# Shaping a nanobody against a GIY-YIG protein

The starting design is a 117-residue nanobody that sits across strands and a helix of a GIY-YIG domain-containing protein from Bacteroidota. Every structure and binding effect here is computed rather than measured.

Target: MYWVYILYSKKIDKFYIGSTSNIQNRVEFHNSDYNKIWSRRGKPWELVFSHTFDTNTEALKAEKHIKRQKSRTYISKLINEGWKYKLMPR

Starting nanobody: EVQLVESGGGLVQPGRSLTLSCAASGSTSSSYNMGWYRQAPGKQRELVAAIAHNYKTYADSVKGRFTISRDNAKNSIYLQMNSLRPEDTALYYCARRDLLSVPAYYWGQGTQVTVSS

The two are predicted to dock like this:
Amino acid sequence: MYWVYILYSKKIDKFYIGSTSNIQNRVEFHNSDYNKIWSRRGKPWELVFSHTFDTNTEALKAEKHIKRQKSRTYISKLINEGWKYKLMPR
Amino acid sequence: EVQLVESGGGLVQPGRSLTLSCAASGSTSSSYNMGWYRQAPGKQRELVAAIAHNYKTYADSVKGRFTISRDNAKNSIYLQMNSLRPEDTALYYCARRDLLSVPAYYWGQGTQVTVSS
Repeated sequence: MYWVYILYSKKIDKFYIGSTSNIQNRVEFHNSDYNKIWSRRGKPWELVFSHTFDTNTEALKAEKHIKRQKSRTYISKLINEGWKYKLMPR
Repeated sequence: EVQLVESGGGLVQPGRSLTLSCAASGSTSSSYNMGWYRQAPGKQRELVAAIAHNYKTYADSVKGRFTISRDNAKNSIYLQMNSLRPEDTALYYCARRDLLSVPAYYWGQGTQVTVSS
């Protein structure tokens, strides 16, 4: 089981978009003292969206799709309505 | 199984206020989104307001008039509806989406809000 997910930081008013095979461990990492990447500045992070896929390839495509939109409006739509987009490899 | 119970609907005059409540029971998930949706006769269900932890979203038609809030201790969300208009007349549903398991939507039965002279 693979996940695409979105975290929100109220502190810096930013979203973090990722994919993982273990969503709970990944959320804990972003909020831990072991987090040495840019997302450490936004702690605490709150999980605001997730969706599951059967394959890692699908989860990675979903992550890329969300990032490519570069749109807070689109992110809000995902949070409120869930995943409705059909991933098409073209 | 999560069960959602809405309350606080009623008949009110234009310009008045109502507070809707939604209590969740039976939940074991630690991460979830909740929101208010409404459906008027002959129309599709539409988002009114949603809350994901401390991230809030509002439909354009209700911004500045409606406020969503959450009380984690009571496992409840609220919708404060001010300056009500006849076009706010609808059946209001509470909804929940769990984030740490296979995604599932839970819906309440709805509470009627009628705004009429």

Numbering runs sequentially along each chain, without an antibody scheme. The binder's CDR1 and CDR3 hydrogen-bond to the backbone of the target's E46–T52 strand. CDR2 reaches from that strand to the helix carrying target I79 and N80, where the framework also rests.

## CDR1 and CDR2 along the strand

Problem: Binder H53 packs against and hydrogen-bonds to target E46. If the starting design acquires H53G, which way does binding move?

Solution: Upward, the prediction says, and this variant becomes the running best. Glycine only grazes the target, and binder N33 loses a bond to target I79, but binder N54 now packs against E46. Removing the side chain probably gives its neighbour room.

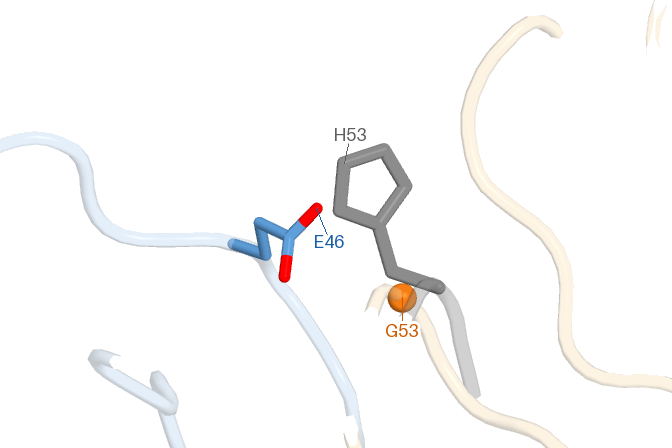
H53G beside target E46, with the old side chain gray, the new residue orange and the target blue. Each close-up shows one of several predicted models, with close polar atoms joined by dashes; only those that persist from model to model count as bonds in the text.

Problem: Binder S31 just brushes target L47. Is the S31T variant predicted to be the better binder?

Solution: No, it is predicted comparable, so serine stays. Threonine rests against target L47, but its extra methyl apparently adds little.

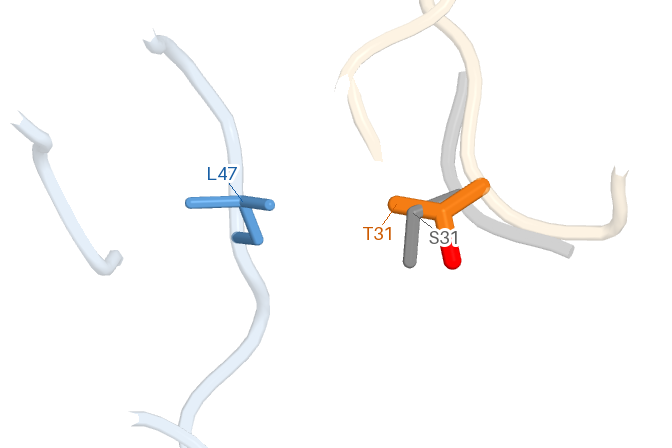
S31T next to target L47.

Problem: Binder A52 lies against target V48, while G53 skims E46 and V48. Does A52M/G53N weaken binding?

Solution: Yes, predicted binding falls sharply. Methionine touches target E46 and V48, and the asparagine's backbone bonds to E46. However, binder N33 loses its bond to V48 and N54 its packing on E46, suggesting that the added bulk displaces neighbours.

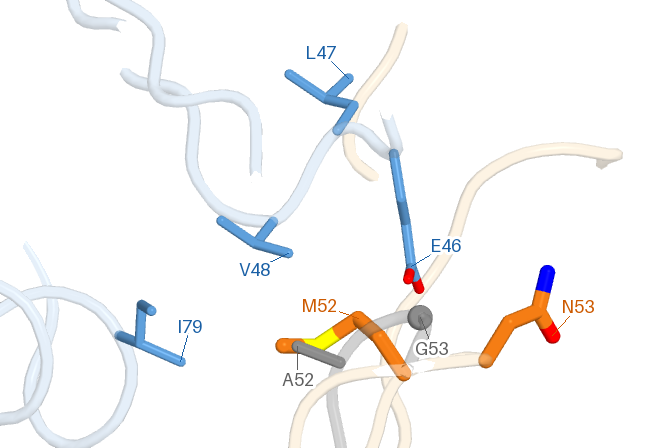
A52M/G53N with target E46, L47, V48 and I79.

Problem: Binder G53 has almost no contact with the target. Is a colleague right that G53Y binds more poorly than the running best?

Solution: Yes, the prediction agrees. Tyrosine takes over the packing against target E46 from binder N54, and new contacts with target I79 and Q24 seemingly fail to compensate.

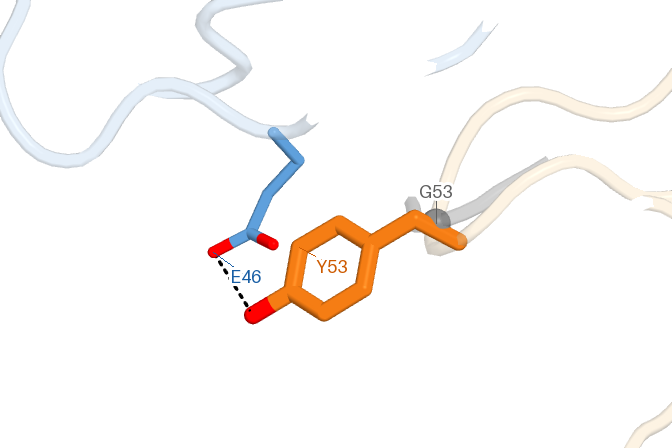
G53Y beside target E46.

Problem: Binder Y55 nestles against target Y8, F15 and I79 and hydrogen-bonds to S76, while G53 skims the strand. Could G53N/Y55M give a tighter hold?

Solution: No, the predicted hold is far looser, with no reliable placement of the binder. Losing the ring and filling position 53 may both contribute.

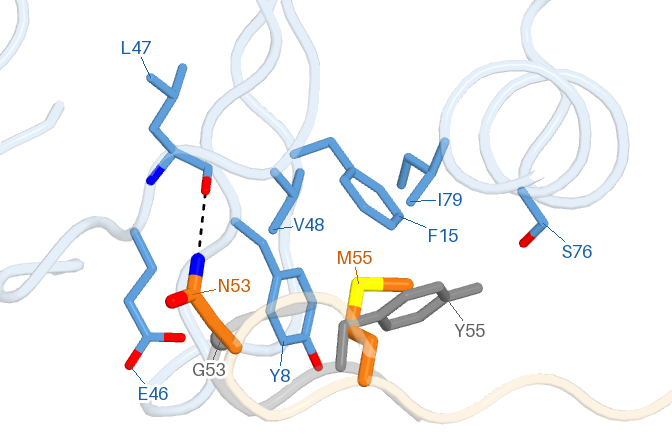
G53N/Y55M among target Y8, F15, E46, S76 and I79.

Problem: Y55W replaces that same tyrosine by itself. Is its effect on affinity enhancing, neutral or detrimental?

Solution: Neutral, as computed, so tyrosine stays. Tryptophan keeps the contacts with target Y8, F15 and I79 and trades the S76 bond for packing against R72. An aromatic face seems to be what this hydrophobic patch needs.

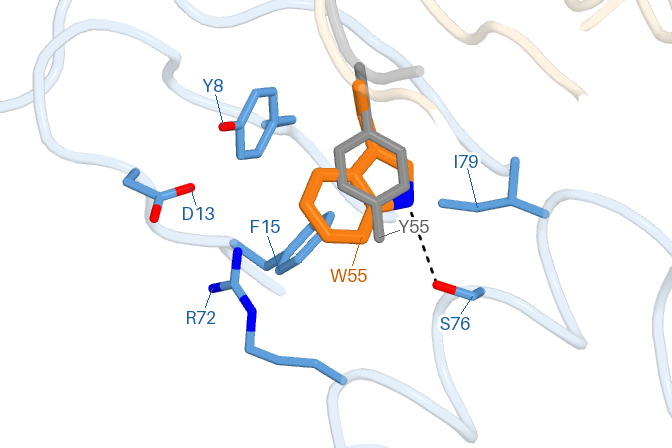
Y55W with target Y8, F15, R72, S76 and I79.

Problem: Binder N33 hydrogen-bonds to the backbone of target V48. If the running best acquires N33P, where does binding go?

Solution: Downward, in the prediction. Proline scarcely reaches V48, though binder L99 gains packing against target S50. The likely cost is the hydrogen bond, which proline's side chain cannot make.

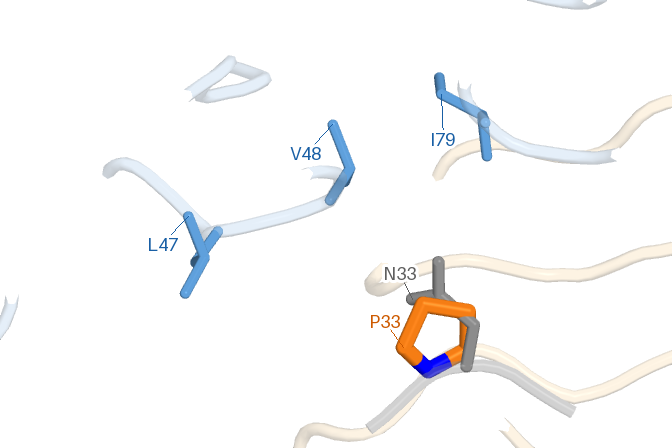
N33P near target L47, V48 and I79.

## CDR2 and CDR3 around the centre of the site

Problem: Binder L99 covers target L47, V48 and F49 and bonds through its backbone to S50, while G53 grazes E46. Is G53H/L99F predicted to bind better?

Solution: No, it is predicted worse. Phenylalanine keeps leucine's contacts and histidine bonds to target E46 and L47, but binder N54 loses its packing and bonds to E46. Histidine already fares worse than glycine here, so phenylalanine may not be at fault.

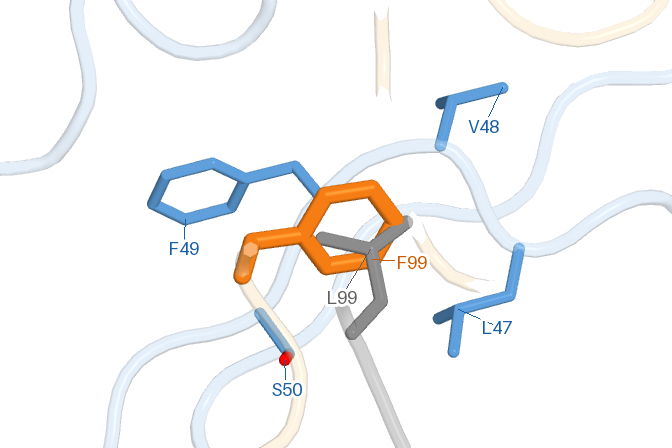
L99F against target L47, V48, F49 and S50.

Problem: Binder A50 lightly touches target N80, and A52 sits against V48. Does A50T/A52Y weaken binding?

Solution: Yes, modelled binding drops steeply, and no dependable pose emerges. The larger side chains may not fit, although their effects cannot be separated.

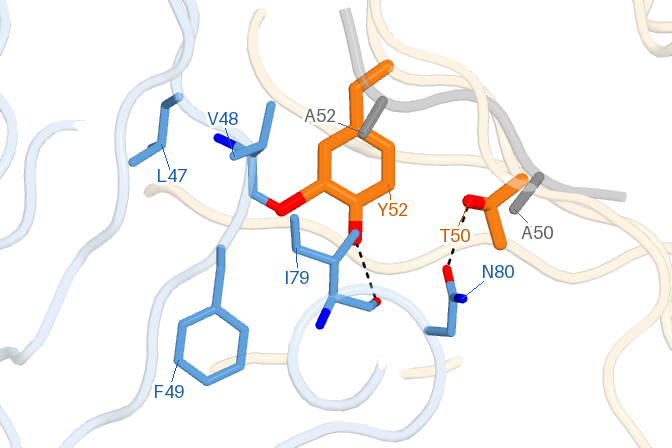
A50T/A52Y with target V48, F49, I79 and N80.

Problem: Binder G53 skims the strand, and Y55 covers the target's Y8, F15 and I79 patch. A colleague expects G53F/Y55A to bind more poorly; is that so?

Solution: Yes, far more poorly by prediction, and the pose is uncertain. Plausibly, alanine leaves the patch bare while phenylalanine crowds the loop.

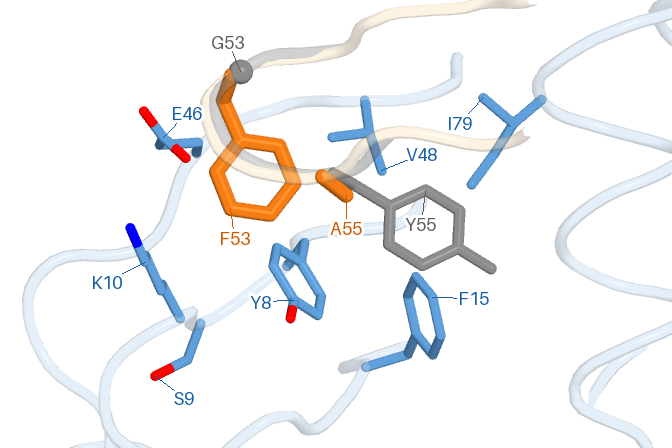
G53F/Y55A laid onto the earlier pose, near target Y8, F15, E46 and I79.

Problem: Binder A52 meets target V48, and Y55 meets the hydrophobic patch and S76. Could A52R/Y55I tighten the hold?

Solution: No, a much looser hold is expected, with no trustworthy pose to inspect. A long, charged arginine probably suits V48 poorly, and isoleucine lacks tyrosine's flat face.

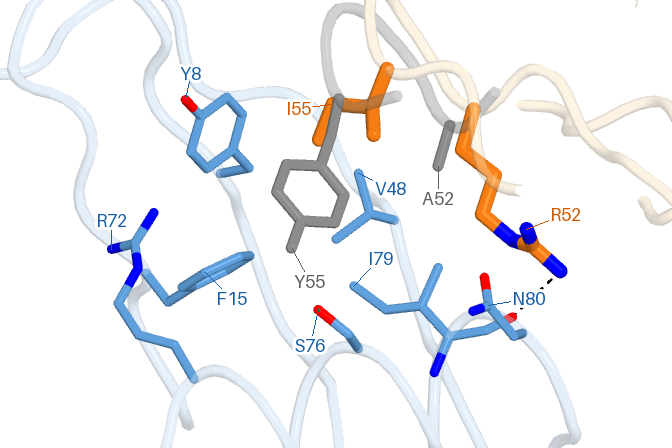
A52R/Y55I among target Y8, F15, V48, S76 and I79.

## CDR3 and its surroundings

Problem: Binder V102 leans on target M1. Is V102I enhancing, neutral or detrimental?

Solution: Neutral for predicted affinity, so the running best still carries only H53G. Isoleucine touches the same methionine and finds no new partner.

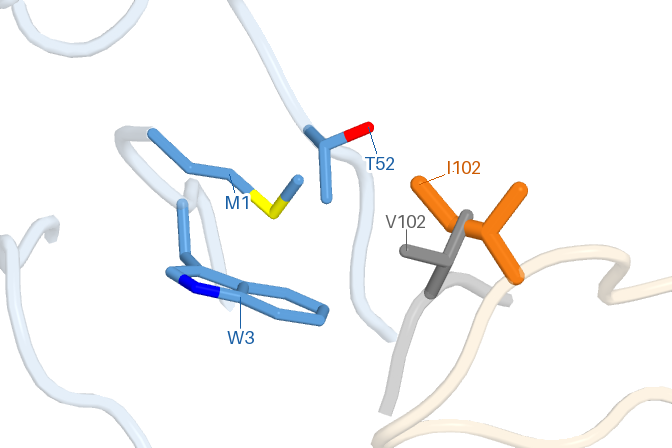
V102I near target M1, W3 and T52.

Problem: In the running best, binder R97 hydrogen-bonds to the backbone of target I79. Which way would R97T move binding?

Solution: Far downward, by prediction, leaving no convincing pose. Threonine is probably too short to replace arginine's reach.

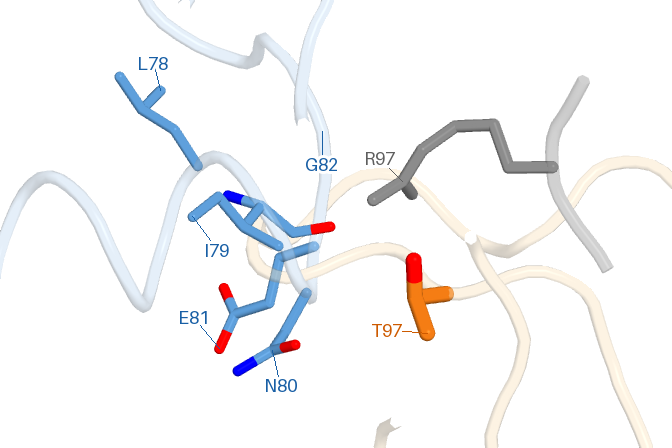
R97T laid onto the earlier pose, beside target L78 through G82.

Problem: Binder S101 grazes target W3, and V102 contacts M1. Is S101V/V102P predicted to be the better binder?

Solution: Yes, it is predicted better, and both mutations join the running best. Valine still hardly meets W3, while proline packs against target M1 and T52, and binder P103 gains target H51. Proline may stiffen the loop usefully, but neither mutation is tested alone.

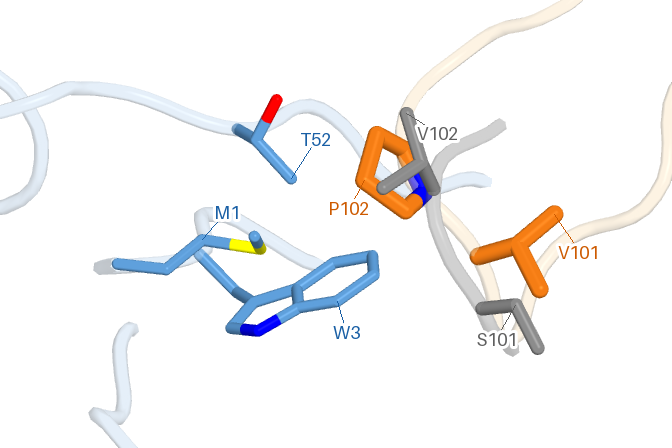
S101V/V102P with target M1, W3 and T52.

Problem: Binder A52 rests on target V48, and V101 brushes W3. Does A52M/V101T weaken binding?

Solution: Yes, the computed loss is large. Methionine reaches target V48 and I79, threonine stays marginal, and binder P102 loses target T52. Crowding at position 52 is a reasonable suspect, since every variant enlarging it fares far worse, though always alongside another mutation.

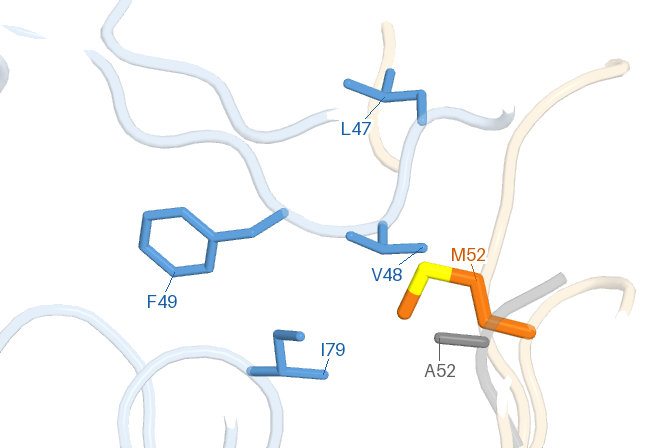
A52M beside target L47, V48, F49 and I79.

Problem: Binder L99 covers target L47 through F49, and P102 covers M1 and T52. Is a colleague right that L99N/P102N binds more poorly?

Solution: Yes, according to the prediction. N99 bonds to the strand and still touches target L47 but gives up V48 and F49. N102 only grazes T52, and binder P103 loses H51. Polar amides seem poor substitutes for this nonpolar packing.

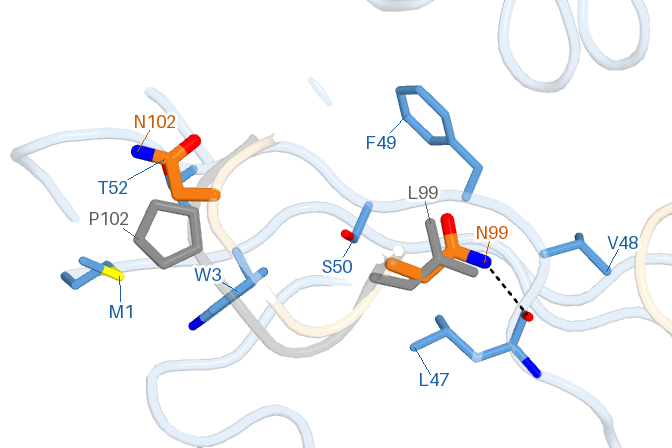
L99N/P102N with target M1, L47, V48, F49 and T52.

Problem: Binder P103 lies against target H51 and T52. Could P103D give a tighter hold?

Solution: Yes, the predicted hold is tighter, and the mutation is kept. Aspartate exchanges that packing for a salt bridge to target K86. Binder P102 gains target W3, while L100 loses target L47. The charge pairing likely outweighs the lost contacts.

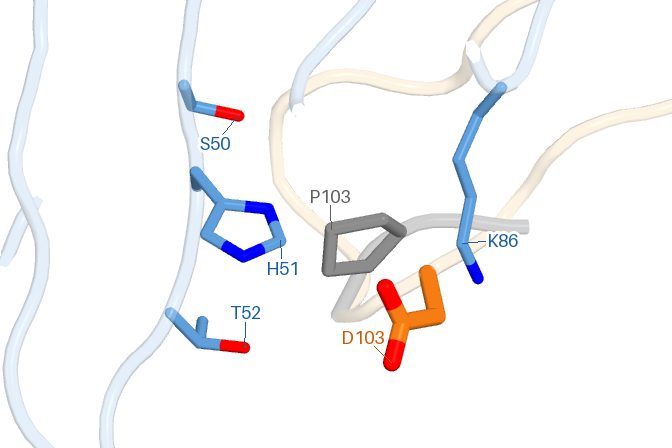
P103D with target S50, H51, T52 and K86.

## The whole interface

The best design overall carries H53G/S101V/V102P/P103D. It is predicted to bind far better than the start, with a confidently modelled interface.

Final nanobody: EVQLVESGGGLVQPGRSLTLSCAASGSTSSSYNMGWYRQAPGKQRELVAAIAGNYKTYADSVKGRFTISRDNAKNSIYLQMNSLRPEDTALYYCARRDLLVPDAYYWGQGTQVTVSS

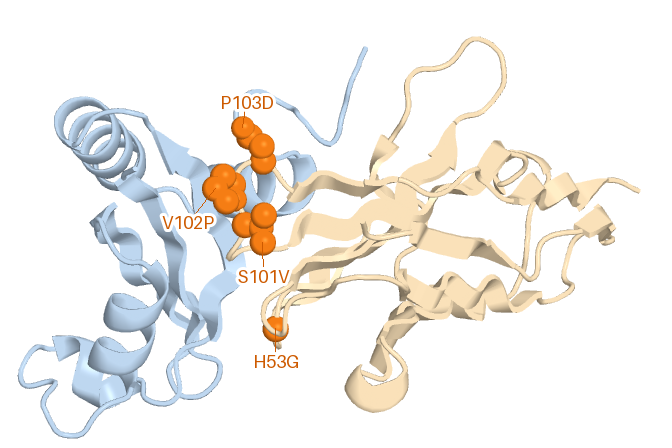
The final complex, with the target pale blue, the binder pale orange and side chains that differ from the start as orange spheres.

In CDR2, the predictions favor an aromatic residue at binder position 55, either tyrosine or tryptophan, over target Y8, F15 and I79. They also favor keeping alanine at 52 and placing glycine at 53, which appears to let N54 engage target E46.

Along the strand, they favor hydrogen bonds from binder N33 to target V48 and from R97, which reaches target S50 in the final model, with L99 supplying nonpolar cover. Further along CDR3, they favor V101 and P102 together, the proline meeting target M1, W3 and T52, and an aspartate at 103 facing target K86. Binder Y37 and T57 bond to target N80, though neither is varied.

The changes to avoid, on these predictions, are bulk at binder positions 52 and 53, loss of the ring at 55, proline at 33, threonine at 97, and paired polar replacements at 99 and 102.